# A nanobody against an anti-sigma F factor antagonist

The target was an anti-sigma F factor antagonist from Eubacteriales. Its site comprised a helix bearing both charged and aliphatic side chains, with a neighbouring loop and strands.

Target sequence: MLQSIRDGDRLIVRIDGELDHFCAQSVRRDLDALLLDRSIRTLILDFSSLTFMDSSGIGVVLGRYRLLRDRGGHVAIVGMNPHIARLFHMSGLDRIIRQLDKHQEAQA

Starting nanobody (VHH) sequence: QLQLVESGGGLVQAGGSLRLSCTASGSAYYMGWFRQGPGKEREFVAVINSSGGRTYYVDSVKGRFTISRDNAKNTLYLQMNSLKSEDTAVYYCAAGDGSFGRFDYWGKGTRVTVSS

Here is the predicted structure of the unmutated complex.
């Protein structure tokens, strides 16, 4: 389930529950629909209500990172639980995607 | 393979309203509207998913434009209110799965001119 809030050129998207192979295609499609608005320069993925993610979820995040990068934008993530943060570290995404706390979300 | 035909374009004064329609020969996961103003690149306006439960808009039209679809008639609508001169464009109906912003099927467009 996606909930989104627009703030200037930033789009904040909260993903609830799980992001796995079962729902990854649906989440990808909905994120890409939101990003049709090319005035969005920064995508902030709010994982604070995300309880589980697997390698399919990593693919969704990576694809959106490339989409935003290709048009001069940025992706950041807030609210990862320790298990999801570990998955990001093992996948190498922590080197290319900025991780924020909640007050940095407002400044990103 | 999927055919899209727009209608409802025309000349309207600023502050006015206009409703566009798009008849489709079938369905797709996303249907939407794009527009191309004079001398500009084509830009996204609005998109709606197959169930009609998810709609997304470019920020500049939020609160003024409403996208809807009638799946029984395979028809997509765009209600445009509080029109501004910057809304002047050729409006295109599009359909596809939306991945990476890709839409495979496009109408030929309908012209909307907003006069001051």
């Amino acid at each position: 389930m996606l909930q989104s809030i627009r703030d200037g050129d930033r789009l904040i998207v909260r993903i609830d529950g799980e992001l796995d192979h079962f729902c990854a295609q649906s989440v990808r499609r909905d994120l890409d629909a939101l990003l049709l608005d090319r005035s969005i320069r920064t995508l902030i993925l709010d994982f604070s209500s995300l309880t589980f993610m697997d390698s399919s979820g990593i693919g969704v995040v990576l694809g959106r990172y490339r989409l935003l990068r290709d048009r001069g934008g940025h992706v950041a993530i807030v609210g990862m639980n320790p298990h999801i943060a570990r998955l990001f570290h093992m996948s190498g995404l922590d080197r290319i995607i900025r991780q924020l706390d909640k007050h940095q979300e407002a400044q990103a | 393979q999927l055919q899209l035909v727009e209608s409802g374009g025309g000349l309207v004064q600023a502050g006015g309203s206009l409703r566009l329609s798009c008849t489709a020969s079938g369905s797709a996961y996303y249907m939407g509207w794009f527009r191309q103003g004079p001398g500009k690149e084509r830009e996204f306006v609005a998109v709606i998913n197959s169930s009609g439960g998810r709609t997304y808009y470019v920020d500049s039209v939020k609160g003024r434009f409403t996208i809807s679809r009638d799946n029984a008639k395979n028809t997509l609508y765009l209600q445009m209110n509080s029109l501004k001169s910057e809304d002047t464009a050729v409006y295109y109906c599009a359909a596809g799965d939306g991945s990476f912003g890709r839409f495979d099927y496009w109408g030929k467009g309908t012209r909307v001119t907003v006069s001051s």

Numbering ran sequentially along each chain, without an antibody scheme. Initially, binder Tyr29 and Tyr30 lay against target Arg29, binder Tyr56 covered target Ala33 and Leu34, and binder Phe44, Val47 and Phe103 met target Leu36.

All structures and all effects on binding were inferred by computation rather than measured. Replacements were made in the binder, always on the best design so far, called the template.

## 1. p.Arg54Val/p.Phe100Tyr

The p.Arg54Val/p.Phe100Tyr pair left the predicted hold on the target about as it was. Binder Arg54 had grazed target Met1 and Leu2, whereas valine rested on Met1. Binder Tyr100 kept the backbone hydrogen bond to target Asp32 and added packing against Arg28, without evident benefit. The starting design remained the template.

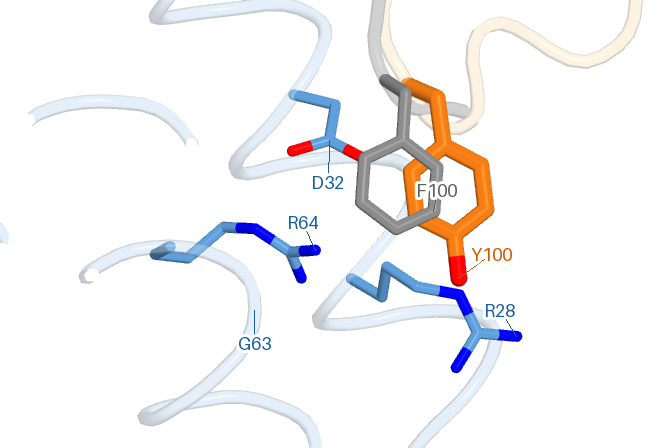
The p.Phe100Tyr replacement, old side chain gray and new orange, with target Arg28, Asp32, Gly63 and Arg64 in blue. In every panel, a dashed line is a polar contact in that particular model; some don't hold up in repeat predictions, and the text doesn't count them.

## 2. p.Tyr56His/p.Gly101Ile

The p.Tyr56His/p.Gly101Ile design was predicted to bind far less strongly than the template. No reliable pose emerged. Histidine may have covered target Ala33 and Leu34 less well than tyrosine, or isoleucine may have crowded target Asp32 and Leu36, which glycine had only skimmed.

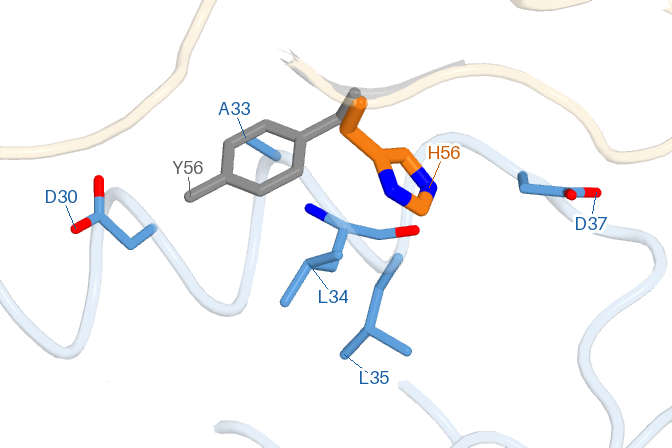
The p.Tyr56His replacement on the template's pose, with target Ala33, Leu34 and Asp37.

## 3. p.Phe100Tyr

For p.Phe100Tyr alone, computed binding was essentially unchanged. Tyrosine again preserved the backbone bond to target Asp32 and reached Arg28. The added hydroxyl thus seemed neutral, as did Val54 in design 1.

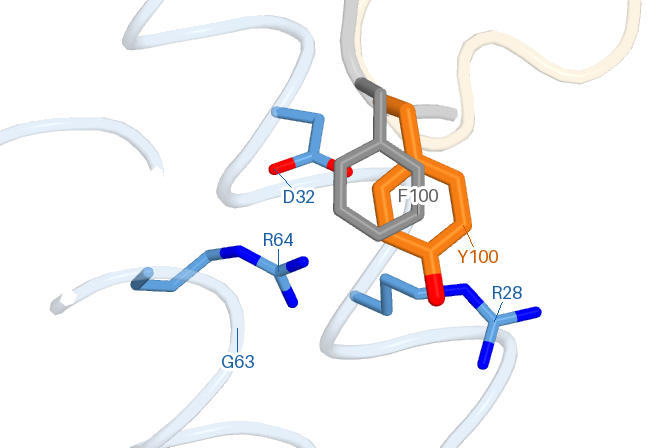
The p.Phe100Tyr replacement with target Arg28 and Asp32.

## 4. p.Asp97Trp/p.Gly101Tyr

With p.Asp97Trp/p.Gly101Tyr, the predicted hold became far looser. Binder Asp97 had lightly touched target Arg29, and binder Gly101 had bordered the helix. The variant could not be placed reliably, so the loss of a complementary charge and crowding by two large rings both remained possible causes.

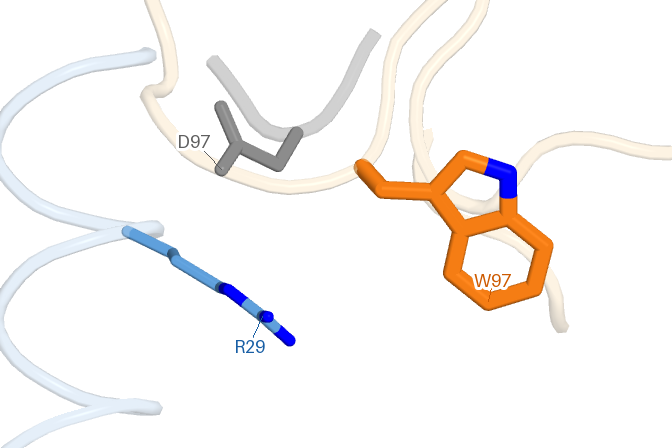
The p.Asp97Trp replacement on the template's pose, beside target Arg29.

## 5. p.Arg54Glu/p.Ser99Tyr

The p.Arg54Glu/p.Ser99Tyr design was expected to bind much more weakly than the template. Its position on the target was uncertain. Binder Ser99 had brushed target Arg28, Arg29 and Asp32, where tyrosine may not have fitted, while the charge reversal at binder position 54 may have brought an acid too near target Asp30.

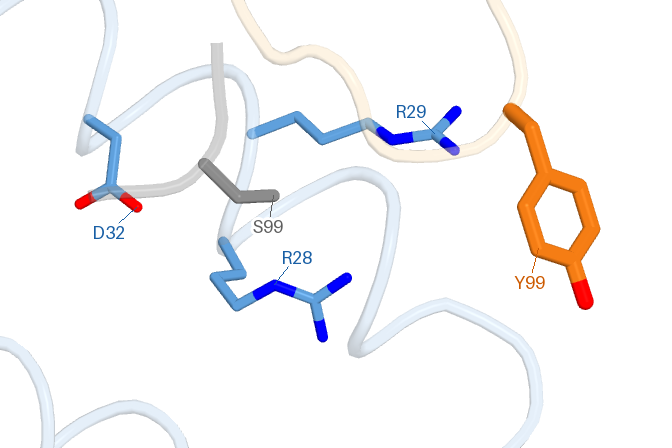
The p.Ser99Tyr replacement on the template's pose, with target Arg28, Arg29 and Asp32.

## 6. p.Ser99Tyr/p.Phe103Tyr

For p.Ser99Tyr/p.Phe103Tyr, computed binding was greatly weakened. The ring that had leaned on target Leu36 gained a hydroxyl, but no dependable complex showed its effect. A second loss involving binder Tyr99 cast suspicion on bulk there, although that replacement was never tested alone.

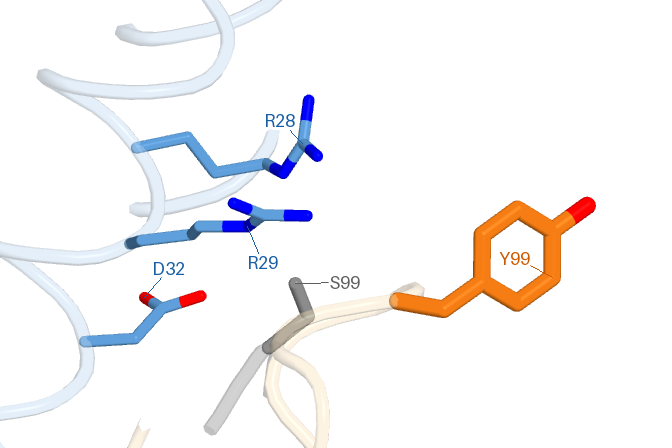
Target Arg28, Arg29 and Asp32, with p.Ser99Tyr laid onto the template's pose.

## 7. p.Gly101Tyr/p.Phe103Trp

The p.Gly101Tyr/p.Phe103Trp pair left the modelled hold looser than the template's. Both original residues had adjoined target Leu36, glycine marginally and phenylalanine closely. Enlarging both may have overfilled that space, though the new pose was too uncertain to confirm it.

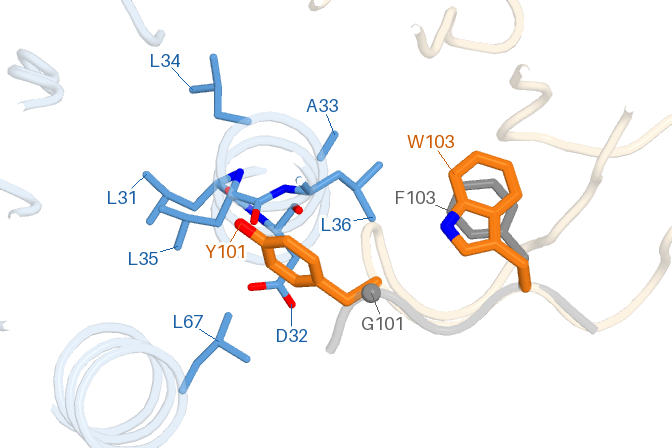
The p.Gly101Tyr/p.Phe103Trp pair on the template's pose, with target Asp32, Leu35, Leu36 and Leu67.

## 8. p.Arg54Ser/p.Gly101Glu

The p.Arg54Ser/p.Gly101Glu design was predicted to bind far less strongly. Its contacts could not be assigned with confidence. Since binder Arg54 had appeared dispensable in design 1, glutamate was the likelier cause, adding both volume and negative charge near target Asp32.

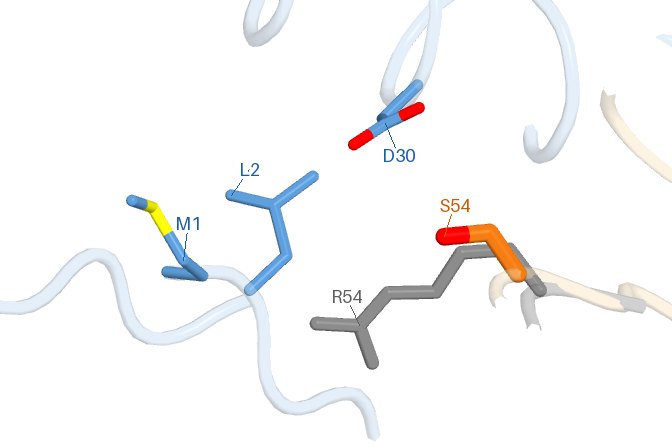
The p.Arg54Ser replacement with target Met1, Leu2 and Asp30.

## 9. p.Arg54Trp/p.Phe100His

Computed binding fell steeply with p.Arg54Trp/p.Phe100His. Tryptophan put a rigid, bulky ring where flexible arginine had grazed the target's N-terminus, and histidine replaced the residue bonded through the backbone to target Asp32. No trustworthy pose was available to explain the loss.

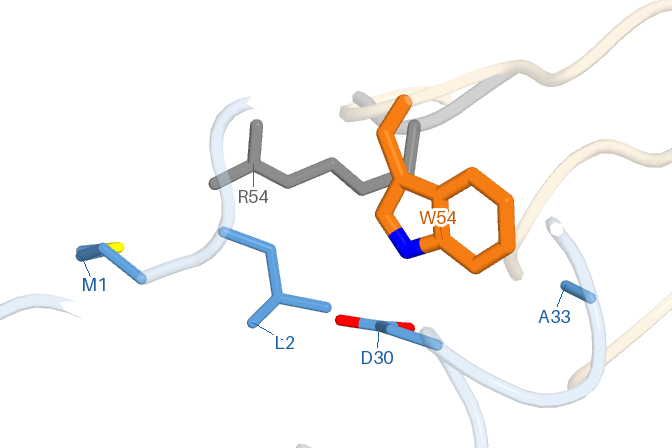
The p.Arg54Trp replacement on the template's pose, with target Met1, Leu2, Asp30 and Ala33.

## 10. p.Ser50Trp/p.Gly101Glu

The p.Ser50Trp/p.Gly101Glu pair greatly loosened the predicted hold. Binder Ser50 had made no consistent target contact, and the variant found no convincing placement. Glutamate near target Asp32 was again suspect, though the tryptophan could not be excluded. The starting design was still the template.

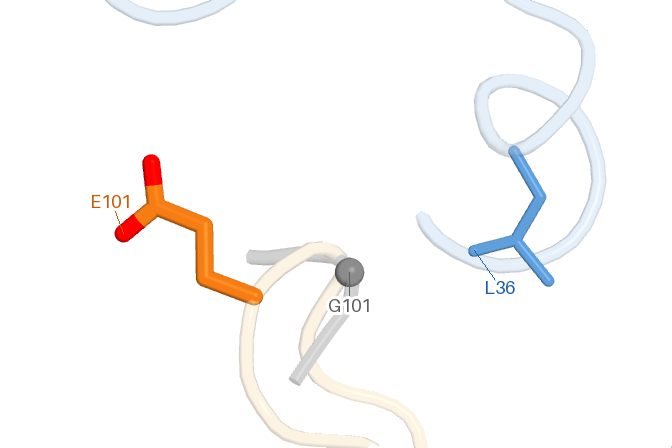
The p.Gly101Glu replacement with target Leu36.

## 11. p.Phe100Tyr/p.Phe103Val

The p.Phe100Tyr/p.Phe103Val design was predicted to bind more strongly and became the template. Binder Tyr100 kept the backbone bond to target Asp32 and had been neutral alone, which pointed to Val103, even though valine scarcely reached target Leu36.

The smaller side chain may have let the binder resettle on the helix. Binder Tyr29 took over from Tyr30 in hydrogen bonding to target Asp30, binder Tyr30 exchanged packing on target Arg29 for Leu36, and binder Val47 replaced Tyr56 against target Ala33.

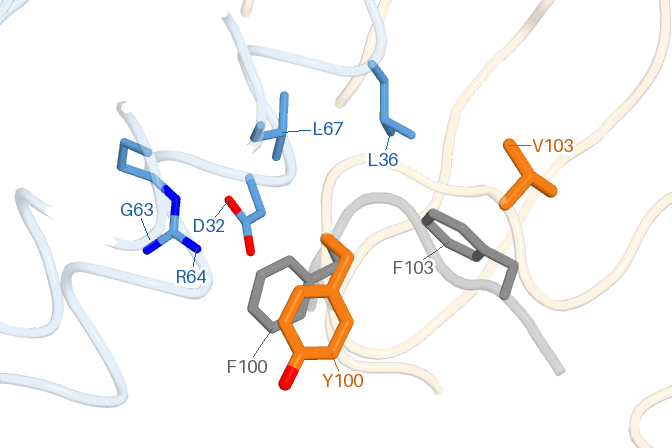
The p.Phe100Tyr/p.Phe103Val pair with target Asp32, Leu36 and Leu67.

## 12. p.Gly101Arg

The p.Gly101Arg replacement left the predicted hold far looser than the new template's. Glycine had skimmed target Asp32, Leu35, Leu36 and Leu67, whereas arginine grazed Leu36 and Arg38 in a shifted pose. Despite some new packing, binder Tyr29 lost its bond to target Asp30, and binder Tyr30 and Val47 left target Ala33. This single replacement suggested that position 101 lacked room for a large side chain.

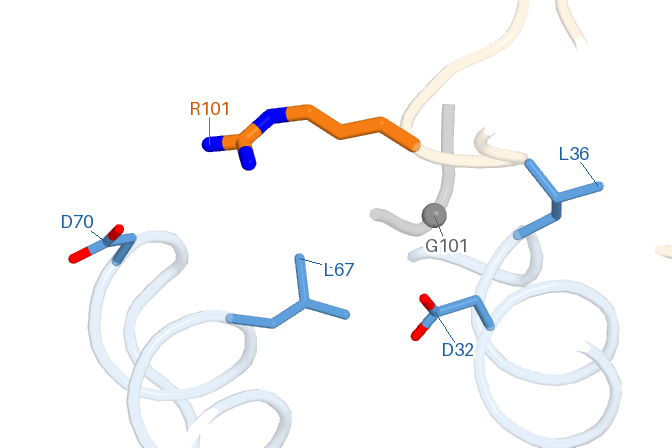
The p.Gly101Arg replacement with target Asp32, Leu36, Leu67 and Asp70.

## 13. p.Arg54Phe/p.Tyr100Leu

The p.Arg54Phe/p.Tyr100Leu design was expected to bind more strongly, and both replacements were carried forward. In the outgoing template, binder Arg54 had formed a salt bridge with target Asp30. Phenylalanine gave this up but packed against Leu2, Asp30 and Leu34 of the target. Binder Leu100 retained the backbone bond to target Asp32, and binder Asp59 gained contact with target Arg6. Hydrophobic packing may have outweighed the lost ion pair, but neither replacement was isolated.

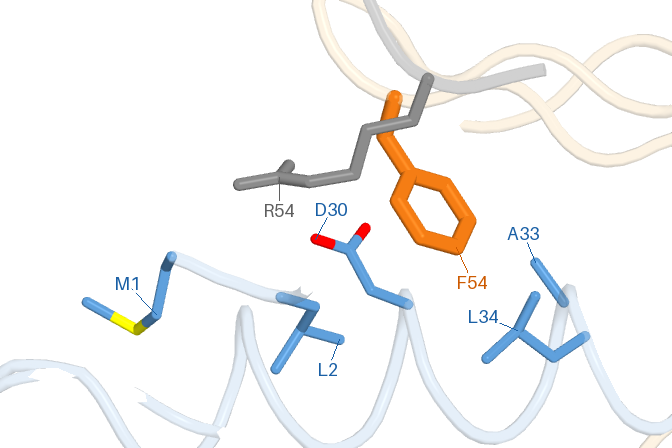
The p.Arg54Phe replacement with target Leu2, Asp30 and Leu34.

## 14. p.Phe54Val

For p.Phe54Val, computed binding was greatly improved, and this design became the template. Valine kept only the packing against target Asp30, and binder Asp59 lost its contact with target Arg6, so the contacts did not explain the gain. Valine had brought no advantage over arginine in design 1, suggesting that its value depended on the surrounding sequence.

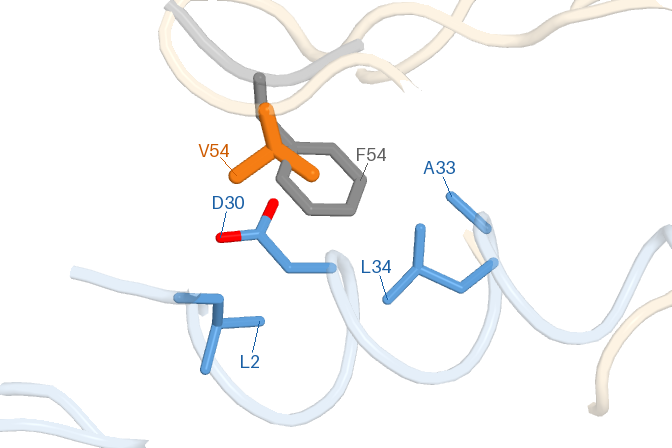
The p.Phe54Val replacement with target Leu2, Asp30, Ala33 and Leu34.

## 15. p.Arg102Asn

The p.Arg102Asn replacement left the predicted hold much as it was and was not retained. Arginine had brushed target Leu36, whereas asparagine hydrogen bonded to target Arg38. Binder Gly101 gained a backbone bond to target Arg71, and binder Asp97 traded its backbone bond to target Arg29 for a salt bridge. Such polar contacts may only have repaid the cost of displacing water.

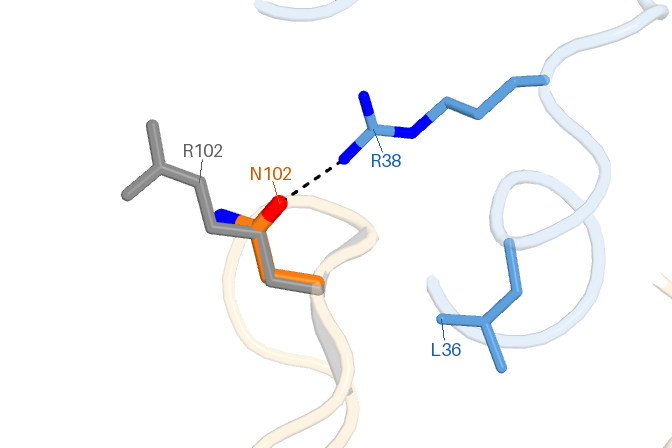
The p.Arg102Asn replacement with target Leu36 and Arg38.

## 16. p.Leu100His

The p.Leu100His design was predicted to bind about as strongly as the template, which kept leucine. Histidine lost the backbone bond to target Asp32 and only lightly touched that residue and Leu67. This tolerance hinted that binder Trp54 had been the greater liability in design 9, although the templates differed.

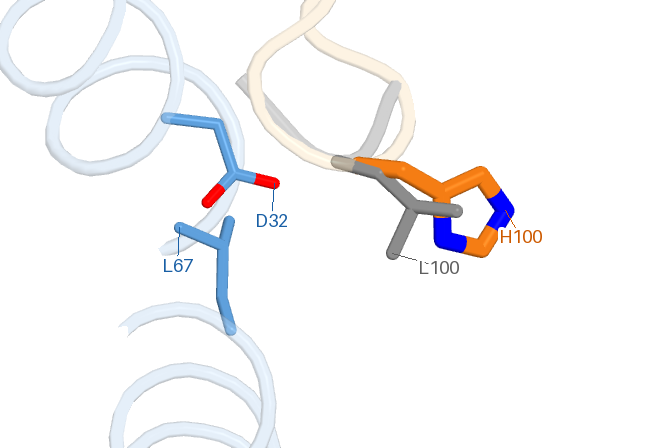
The p.Leu100His replacement with target Asp32 and Leu67.

## 17. p.Tyr29Phe/p.Val47Asp

For p.Tyr29Phe/p.Val47Asp, computed binding was severely weakened. Phenylalanine lacked the hydroxyl that had presumably bonded to target Asp30, and aspartate put a charge where valine had covered the methyl group of target Ala33. Either could have been costly, and no reliable pose distinguished them.

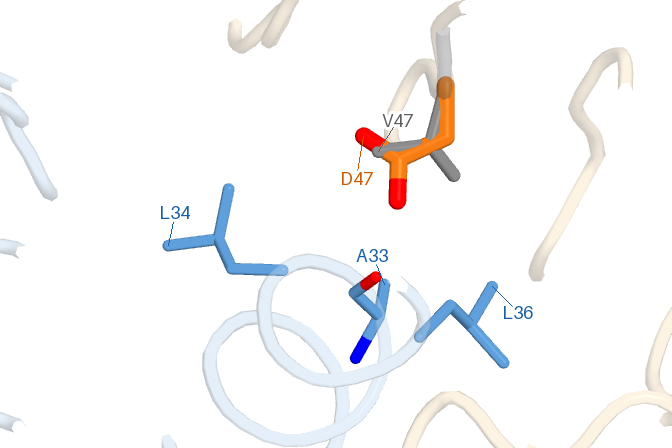
The p.Val47Asp replacement on the template's pose, with target Ala33, Leu34 and Leu36.

## 18. p.Asn49Asp/p.Val54Ile

The p.Asn49Asp/p.Val54Ile pair left the modelled hold far looser and was not kept. Binder Asn49 had hydrogen bonded to target Asp30, whereas aspartate set a like charge beside it. Isoleucine rested on Asp30 as valine had, and binder Asp97 lost its backbone bond to target Arg29. Repulsion between the carboxylates was the likelier cause, though it was not tested separately.

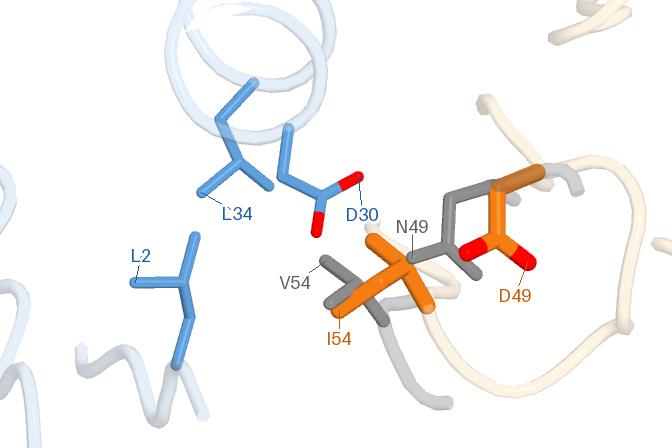
The p.Asn49Asp/p.Val54Ile pair with target Leu2, Asp30 and Leu34.

## The final design and the target's preferences

Design 14 ranked best overall. It differed from the start by p.Arg54Val/p.Phe100Leu/p.Phe103Val and had far better predicted binding, with a confidently modelled interface.

Final sequence: QLQLVESGGGLVQAGGSLRLSCTASGSAYYMGWFRQGPGKEREFVAVINSSGGVTYYVDSVKGRFTISRDNAKNTLYLQMNSLKSEDTAVYYCAAGDGSLGRVDYWGKGTRVTVSS

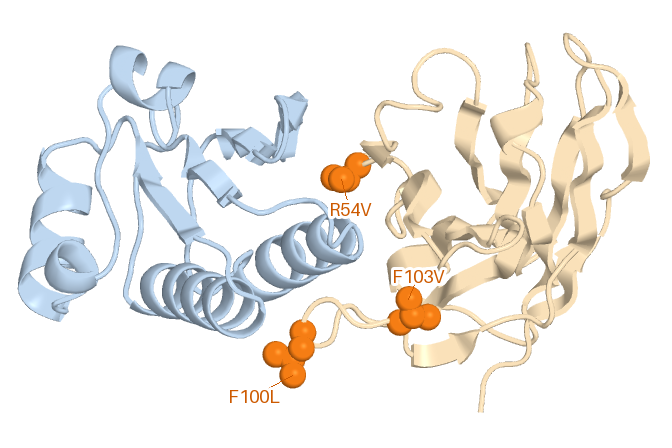
The final complex, target pale blue and binder pale orange, with side chains that differ from the start as orange spheres.

The predictions favored neutral hydrogen bond donors, binder Tyr29 and Asn49, around target Asp30. Aromatic and aliphatic residues, binder Tyr30, Phe44 and Val47, covered target Ala33 and Leu36. Binder Tyr56 served both roles, packing against target Leu11, Leu34, Asp37 and Ile40 while hydrogen bonding to Arg6 and Asp37. Backbone bonds joined binder Asp97, Gly98 and Leu100 to target Arg29, Arg28 and Asp32, respectively.

Where side chains were compared, the predictions favored compact valine over phenylalanine at binder positions 54 and 103, and glycine at 101, while positions 100 and 102 tolerated some change. They disfavored a large side chain at 101. On the weaker evidence of paired replacements, they also disfavored added bulk at 99 and acidic residues facing target Asp30 or Ala33.